# A nanobody against a MaoC-like domain

The starting design is a 118-residue nanobody that meets its target through all three CDR loops and one framework residue. The target is a MaoC-like domain-containing protein from Oceanospirillales.

Target sequence: MVPFKWIIILSASEVIALRVIHSLEELDDSLGRPLAVSDWFEVDQQRIDAFAAVTGDRQWIHCDVERAVSESPYGTTIAHGYLVLSMIVTMAESCYRIDGFSSKLNYGLNRARFIQPVPCGSRVRARFVPQAIHYKGEGRYQLVTDVAIELEDRQEPACVAQSITLLMP

Starting nanobody: EVQLVESGGGLVQPGGSLRLSCTASGMISSGNAMGWYRQAPGNQRELAATIASDGGTRYADSVKGRFTISRDKNTVYLQMNSLKPEDTAVYYCHLFLWYGGSSVDQYWGQGTQVTVSS

Backbone model:
């Protein structure tokens, strides 16, 4: 496996840039258009098992590798839908940053829908499209972002969500 | 209530062909897979072929190139060509439902006998 550090560290002219939004005006100008797409992240059995341990959701389709090989139509275990959804944060941090605020809070979701299973060993990535900014008083702004979590080699996403970020002064 | 209605099967000579069909009715989640598993006497049930709602297919190595699975909404078809005596088994329609939240359901048909003998 190529080290992550090596893939990211290119010459200054060849750096695959983290998209940086420098101001509220720039963010507003980006509404309705793709802001960033993350790199691919593998969802392996170790990650699935860790999520199962933390949440207590050890259903056979996620954790019983031998049974999944024989009974799953995918020939593998599948990731928890909530595991895939939870990866939005790390995928966002990998591909864009919004500057000009003291902090950013993961405020919630307006909606989420699980479209198809993610078989163990698959790769996913997230596509982010900011949709709206709502002023909430006291210098705070609520950013609404559409997120599509794409499954490698599939046309339909694994998960779609609309996330809400509270931008703090 | 989910129900599976199977048809097809029968007796065929080696080298022959058969086509199985299975229709699923009831409340079927958008995330699903349908397919065929088979069981010969004295053996465990094994995958023959599956097709997911997005069109992705998977075949057992023993049937690749000879069996073709296809799907029209909630009806799945298995075209079995170049049949061998080793393909003799009861073929069970299988529906796998995935609800996204960690739940899965499985449903099995009653089975259809396929016999390949000279």
């Amino acid at each position: 496996m190529v080290p992550f550090k090596w893939i990211i560290i290119l010459s200054a002219s060849e750096v695959i840039a983290l998209r940086v939004i420098h101001s509220l005006e720039e963010l507003d100008d980006s509404l309705g258009r793709p802001l960033a797409v993350s790199d691919w992240f593998e969802v392996d059995q170790q990650r699935i098992d860790a999520f199962a341990a933390v949440t207590g959701d050890r259903q056979w389709i996620h954790c019983d590798v031998e049974r999944a090989v024989s009974e799953s139509p995918y020939g593998t275990t599948i990731a928890h839908g909530y595991l895939v959804l939870s990866m939005i944060v790390t995928m966002a941090e990998s591909c864009y940053r919004i500057d000009g605020f003291s902090s950013k809070l993961n405020y919630g979701l307006n909606r989420a829908r699980f479209i198809q299973p993610v078989p163990c060993g698959s790769r996913v990535r997230a596509r982010f499209v900011p949709q709206a900014i709502h002023y909430k008083g006291e210098g705070r702004y609520q950013l609404v972002t559409d997120v599509a979590i794409e499954l490698e080699d599939r046309q339909e996403p694994a998960c779609v969500a609309q996330s809400i970020t509270l931008l703090m002064p | 209530e989910v129900q599976l209605v199977e048809s097809g099967g029968g007796l065929v000579q080696p080298g022959g062909s058969l086509r199985l069909s299975c229709t699923a009715s009831g409340m079927i989640s958008s995330g699903n897979a349908m397919g065929w598993y088979r069981q010969a006497p004295g053996n465990q049930r094994e995958l023959a072929a599956t097709i997911a709602s997005d069109g992705g297919t998977r075949y057992a190595d023993s049937v690749k190139g000879r069996f073709t699975i296809s799907r029209d909404k909630n009806t799945v078809y298995l075209q079995m060509n170049s049949l061998k005596p080793e393909d003799t088994a009861v073929y069970y329609c299988h529906l796998f439902l995935w609800y996204g939240g960690s739940s899965v359901d499985q449903y099995w048909g009653q089975g259809t006998q396929v016999t390949v003998s000279s």

Numbering runs sequentially along each chain and follows no antibody scheme. All structures and outcomes here are computational predictions about the interface, not measurements.

The binder's Ala33, Thr50, Arg58 and Phe96 surround a target loop carrying Pro73 and Tyr74. Binder Phe96 and Val104 lie against the target's helical Trp60 and Ile61, while binder Trp98 covers target Ile78, Phe114, Gln116 and Pro117. Polar links include hydrogen bonds from binder Tyr37 and Gln106 to target Glu71, and a salt bridge from binder Asp54 to target Arg154.

Each step edits the working design, meaning the best binder so far, and is compared with it.

## Around the target's Trp60, Pro73 and Phe114

Step 1 pairs p.Phe96Tyr with p.Gly100Leu in CDR3 and is flagged for a large predicted loss of affinity. Binder Phe96 originally contacts target Trp60, Ile61, Pro73 and Tyr74, and binder Gly100 grazes target Phe114. The variant cannot be placed reliably, so its contacts are unknown. A hydroxyl in a hydrophobic site or a leucine in a tight turn could each be responsible.

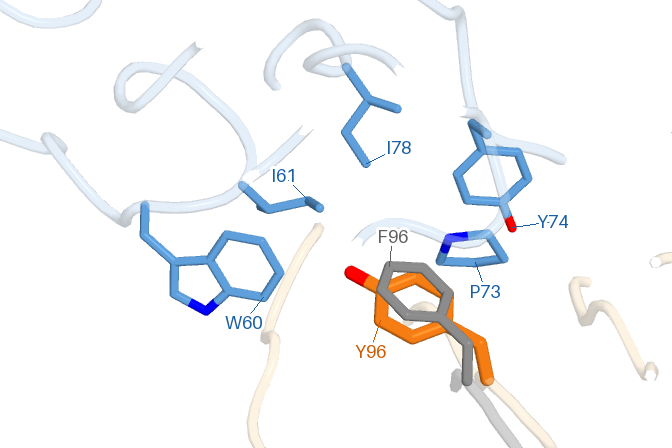
The p.Phe96Tyr edit among target Trp60, Ile61, Pro73 and Tyr74, with the old side chain gray, the new one orange and the target's residues blue. Dashes in these pictures mark polar contacts in a single prediction; a bond that most other predictions lack is treated as absent in the text.

In step 2, following p.Ser102Gln and p.Gln106Arg in CDR3, the binder is expected to hold the target less tightly. Binder Ser102 starts with hydrogen bonds to target Asp57 and, through its backbone, Gln59, while binder Gln106 bonds to target Glu71. Arginine might seem a natural partner for glutamate, but it is longer than glutamine and may not fit. No dependable pose emerges, and the two edits cannot be separated.

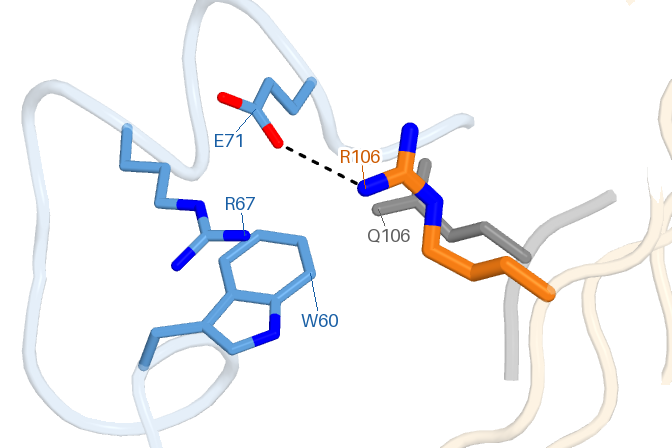
The p.Gln106Arg edit near target Trp60, Arg67 and Glu71.

For step 3, p.Thr50Lys in CDR2, predicted affinity is far lower. The binder's threonine rests on target Pro73 and hydrogen-bonds to its backbone. The lysine variant's placement is uncertain, but a long, charged chain is plausibly a poor substitute in such close quarters.

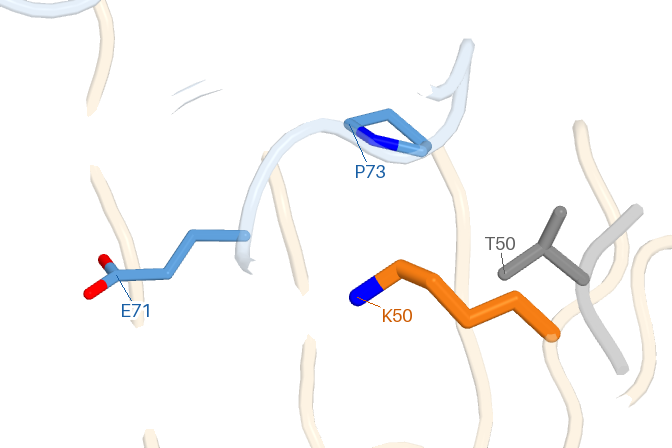
The p.Thr50Lys edit beside target Glu71 and Pro73.

Against the working design, step 4's p.Phe96Leu and p.Val104Ala variant loses heavily on predicted affinity. Both original CDR3 side chains cover target Trp60 and Ile61, and both replacements are smaller. With no trustworthy pose to inspect, an underfilled hydrophobic patch is only an inference.

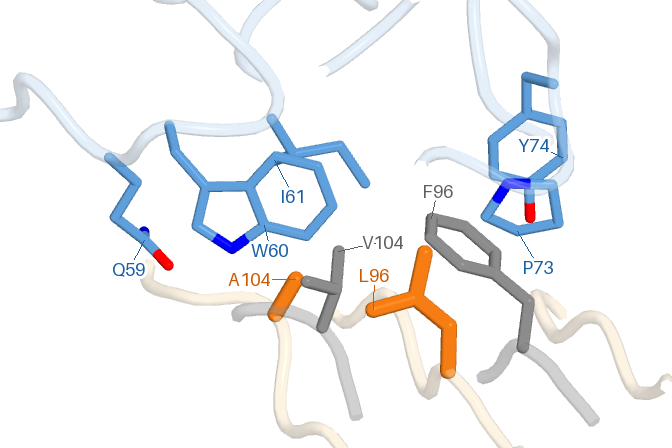
The p.Phe96Leu and p.Val104Ala edits near target Trp60, Ile61, Pro73 and Tyr74.

The step 5 binder, bearing p.Thr50Ile and p.Val104Ile, underperforms the working design in the prediction. Isoleucine at binder position 50 cannot make threonine's side-chain hydrogen bond to target Pro73, and at 104 it adds a carbon beside target Trp60 and Ile61. Either could matter, and the complex is too uncertain to show which.

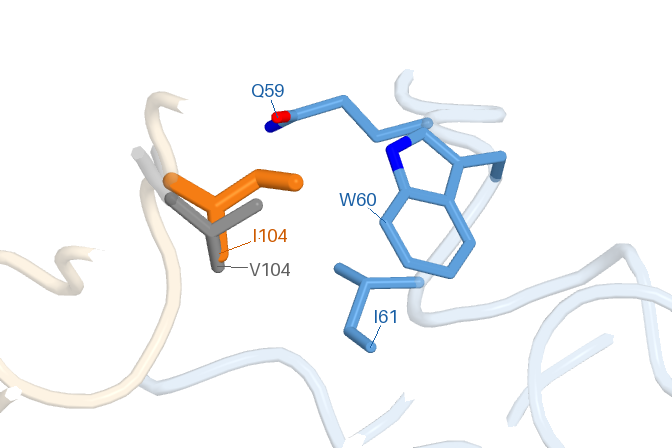
The p.Val104Ile edit beside target Gln59, Trp60 and Ile61.

Step 6, p.Trp98Asp in CDR3, raises a flag for a large predicted drop in affinity. The binder's tryptophan spans target Ile78, Phe114, Gln116 and Pro117. The variant has no reliable pose, but the chemistry suggests a reason: a small, charged group cannot replace a broad ring on a mostly nonpolar surface.

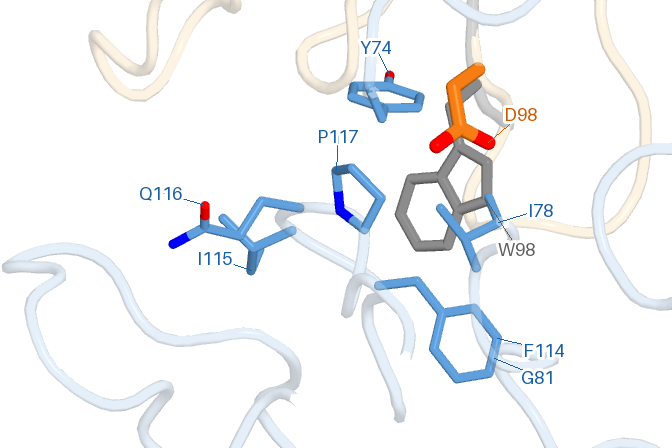
The p.Trp98Asp edit facing target Ile78, Phe114, Gln116 and Pro117.

After step 7's p.Gly31Asp and p.Val104Ile, binding is expected to be weaker. The binder's Gly31, in CDR1, only brushes target Ile115, while its Val104 sits against target Trp60 and Ile61. The new arrangement is unresolved. Isoleucine at 104 has now appeared in two poorer variants, though never alone, and the working design is still the starting sequence.

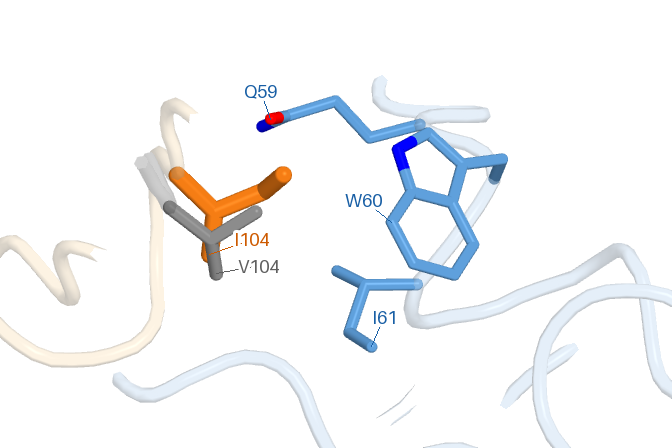
The p.Val104Ile edit next to target Gln59, Trp60 and Ile61.

## The edge at the target's Asp57 and Gln59

For step 8, p.Ser102Tyr, predicted affinity is similar to the working design's. Tyrosine gives up the hydrogen bond to target Asp57 but keeps the backbone bond to target Gln59. Elsewhere, binder Asp54 gains contact with target Glu156, and binder Phe96 loses target Trp60. This CDR3 position seems to have room for a large ring without profiting from it, and the edit is not kept.

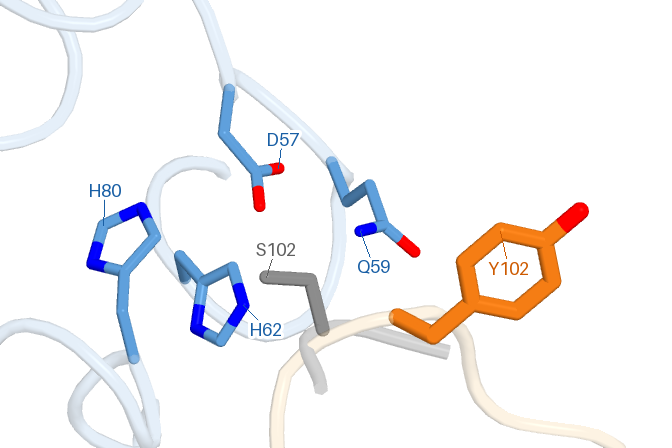
The p.Ser102Tyr edit near target Asp57 and Gln59.

Step 9's p.Ser102Ala variant roughly ties with the working design on predicted affinity. Alanine makes neither of serine's hydrogen bonds and only skims target Gln59. Those bonds apparently add little, as is common where water can take their place. Serine stays for now.

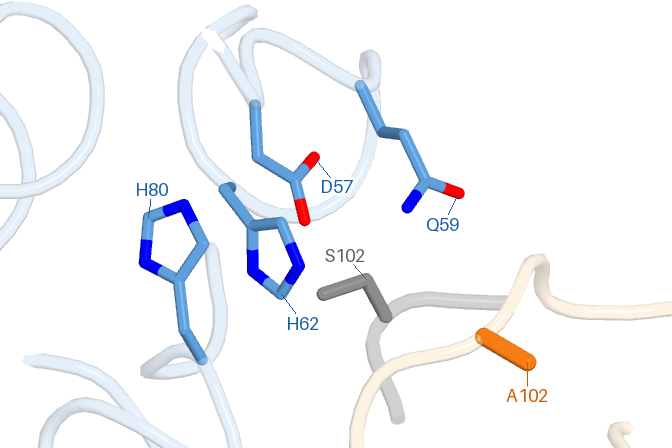
The p.Ser102Ala edit near target Asp57 and Gln59.

In step 10, the binder bearing p.Asp54Asn and p.Ser102Gly is predicted to outperform the working design. In CDR2, binder Asn54 loses the salt bridge to target Arg154 and lightly touches target Gln116. Binder Gly102 retains only a faint contact with target Gln59, while binder Trp98 picks up target Ile115. These contacts do not readily explain the gain. Glycine may let CDR3 settle differently, but neither edit is isolated here, and both are carried forward.

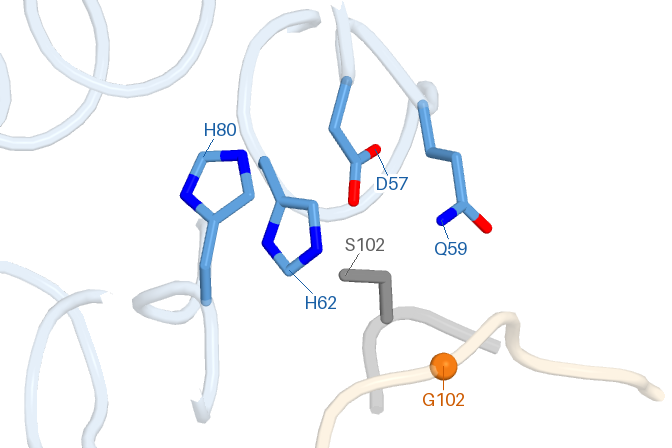
The p.Ser102Gly edit near target Asp57 and Gln59.

## The rim along the target's Tyr74, Phe114 and Arg154

Step 11 combines p.Asn32Leu and p.Ala33Leu in CDR1 and is flagged for a predicted affinity loss. Binder position 32 has no lasting target contact before or after. Binder Leu33 reaches target Tyr74 as well as Pro73, and binder Arg58 gains a hydrogen bond to that proline's backbone, while binder Phe96 loses target Trp60. The contacts leave the loss unexplained, although the two leucines might distort CDR1 or crowd its neighbours.

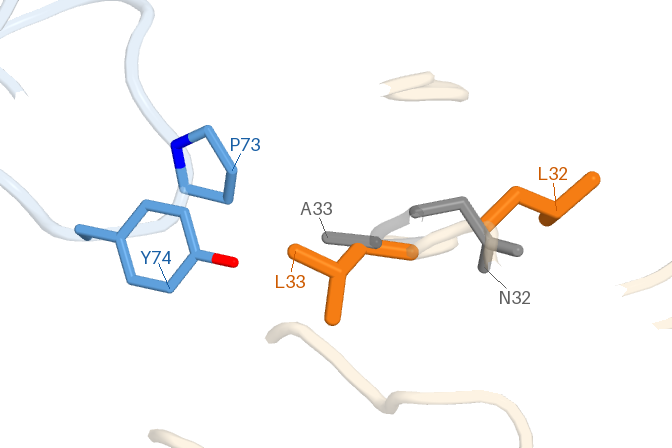
The p.Ala33Leu and p.Asn32Leu edits with target Pro73 and Tyr74.

Following p.Gly100Ser in step 12, the binder is expected to bind less tightly. Its glycine grazes target Gly81 and Phe114, whereas serine presses more fully against Phe114. More contact is not necessarily more favorable. This part of CDR3 may need glycine's backbone freedom or lack of bulk, which would also fit the leucine variant in step 1.

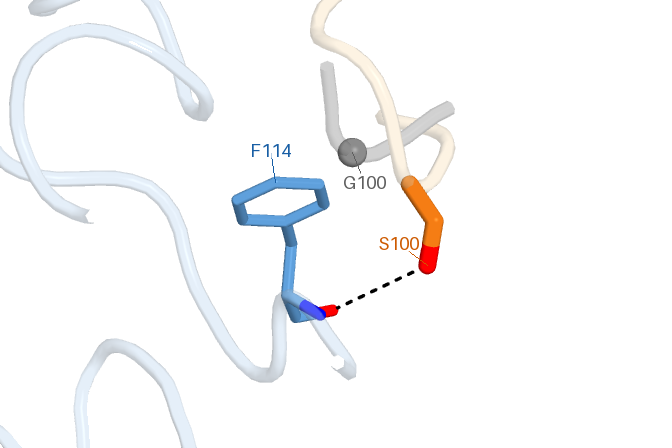
The p.Gly100Ser edit beside target Phe114.

For step 13, p.Gly56Trp with p.Ser103Gly, predicted affinity is higher. Binder Gly56 in CDR2 has no consistent partner, but tryptophan there lies against target Tyr74 and Arg154. An indole ring suits both an aromatic neighbour and arginine's flat, charged end. Binder position 103 in CDR3 only brushes target Gln59 either way, and binder Gln106 gains contact with target Trp60. The new ring is an appealing explanation, though the glycine may contribute, and both edits join the working design.

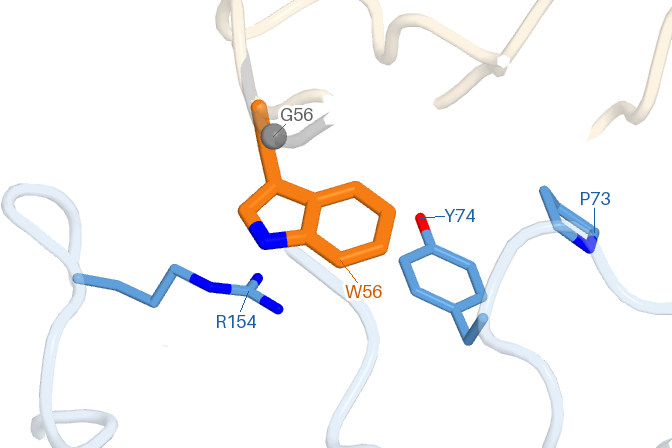
The p.Gly56Trp edit with target Pro73, Tyr74 and Arg154.

## The target's loops at Gln116 and Arg154

Against the working design, step 14's p.Asn54Asp variant wins by a wide margin on predicted affinity. By now, binder Asn54 hydrogen-bonds to target Gln116. Aspartate keeps that bond, restores the salt bridge to target Arg154, bonds to the backbone of target Gln155 and contacts target Glu156. Binder Ser30 and Gly31 also gain hydrogen bonds to the backbone of target Ile115, while binder Trp98 trades target Ile115 for Gly81.

The two side chains are nearly the same size, so the negative charge probably anchors this network. The reversion is kept. It also hints that step 10 gained despite its asparagine, although the surroundings have changed since then.

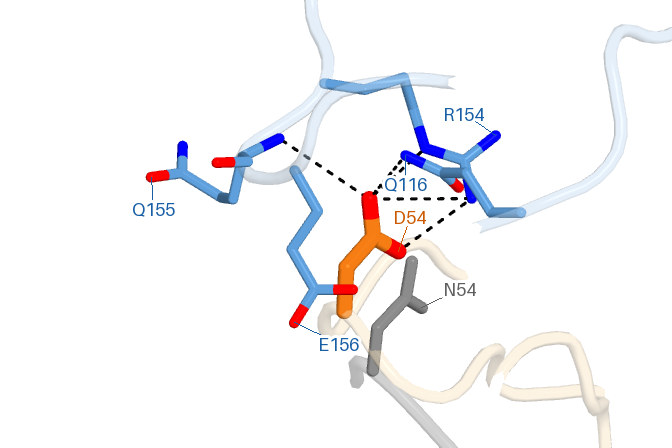
The p.Asn54Asp edit among target Gln116, Arg154, Gln155 and Glu156.

The step 15 binder, bearing p.Gly31Asp and p.Gly101Ser, falls short of the working design in predicted binding. Binder Ser101 in CDR3 makes fuller contact with target Tyr82 and Phe114 than glycine does, and binder Trp98 regains target Ile115. However, binder positions 30 and 31 lose their hydrogen bonds to Ile115, and binder Asp54 loses those to target Gln116 and Gln155. A side chain at 31 may obstruct the close backbone approach, which would fit step 7, but the serine could share the blame.

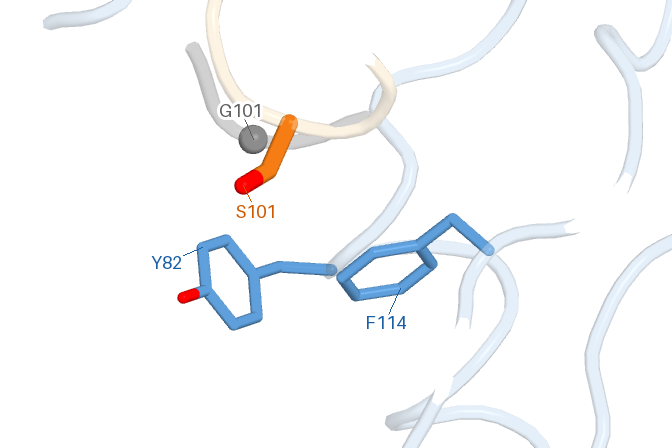
The p.Gly101Ser edit beside target Tyr82 and Phe114.

Step 16 brings p.Ala52Ser and p.Asp54Ala to CDR2 and is flagged for a large predicted affinity loss. Binder position 52 merely shifts a faint contact from target Arg154 to Tyr74. Binder Ala54 keeps none of aspartate's partners, the CDR1 bonds to target Ile115 disappear, and binder Trp98 leaves target Gly81. Since this undoes much of what step 14 established, removing the carboxylate is the likelier cause.

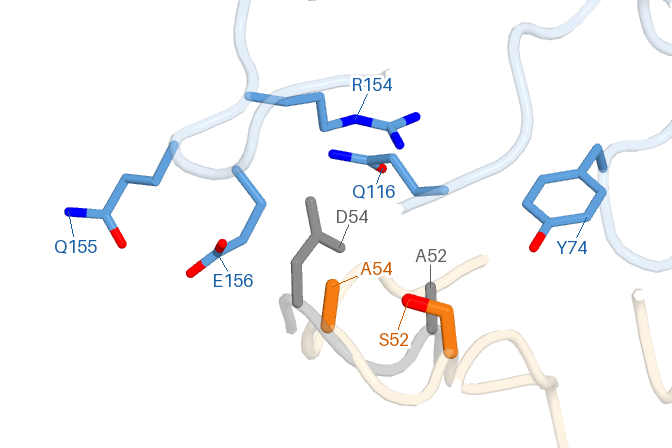
The p.Asp54Ala and p.Ala52Ser edits near target Tyr74, Gln116, Arg154, Gln155 and Glu156.

## The nonpolar surfaces under CDR3

With p.Trp98Met in step 17, the binder is expected to grip the target less tightly. Methionine still reaches target Phe114, Gln116 and Pro117, but it misses Ile78 and Gly81. The penalty is milder than aspartate's in step 6, though on a different background. Together they suggest that this site rewards both nonpolar character and breadth.

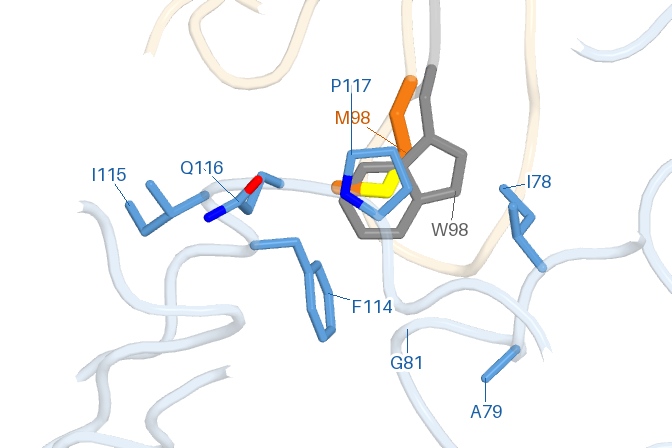
The p.Trp98Met edit with target Ile78, Gly81, Phe114, Gln116 and Pro117.

For step 18, p.Phe96Leu with p.Val104Thr, predicted affinity is lower. Binder Leu96 keeps target Pro73 but loses Ile61 and Tyr74. Binder Thr104 keeps target Ile61 and gains a backbone hydrogen bond to Gln59, but loses Trp60. Binder Tyr37 adds contact with target Glu71. As in step 4, thinner hydrophobic coverage is a plausible cause, and neither edit can be singled out.

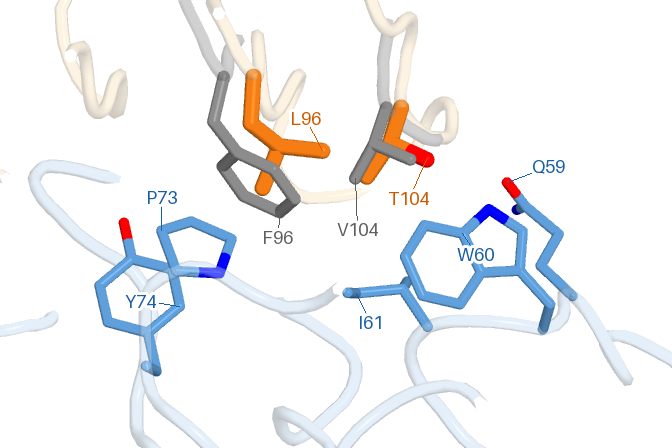
The p.Val104Thr and p.Phe96Leu edits near target Gln59, Trp60, Ile61, Pro73 and Tyr74.

## What this target wants from a binder

The best design overall comes from step 14. It differs from the start by p.Gly56Trp, p.Ser102Gly and p.Ser103Gly, with Asp54 restored. Its interface is modelled with confidence, and its predicted binding is far better than the starting design's.

Final nanobody: EVQLVESGGGLVQPGGSLRLSCTASGMISSGNAMGWYRQAPGNQRELAATIASDGWTRYADSVKGRFTISRDKNTVYLQMNSLKPEDTAVYYCHLFLWYGGGGVDQYWGQGTQVTVSS

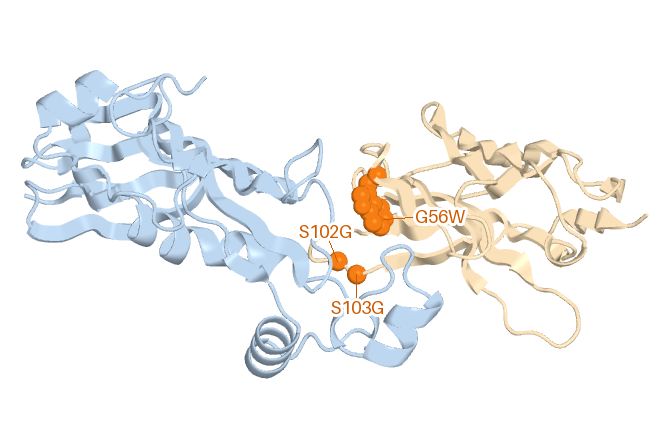
The final complex, with the target pale blue, the binder pale orange and the side chains that differ from the start as orange spheres.

The predictions most clearly favor two binder residues tested by single edits: a negatively charged Asp54 between target Gln116 and Arg154, and a broad Trp98 across target Ile78, Gly81, Phe114 and Pro117. Evidence from paired edits supports binder Phe96 and Val104 over the patch formed by target Trp60, Ile61, Pro73 and Tyr74, and binder Trp56 against target Tyr74 and Arg154. The favored design also keeps compact Ala33 and Thr50 at target Pro73, with Tyr37 and Gln106 hydrogen-bonding to target Glu71.

The predictions favor glycine at binder position 100 and, less certainly, at 31 and 101. Position 102 tolerates quite different side chains, and glycines at 102 and 103 accompany predicted gains. They argue against neutralizing binder Asp54, shrinking or charging Trp98, putting lysine at 50, thinning the hydrophobic pair at 96 and 104, or adding side chains to glycine-rich turns just to make more contact.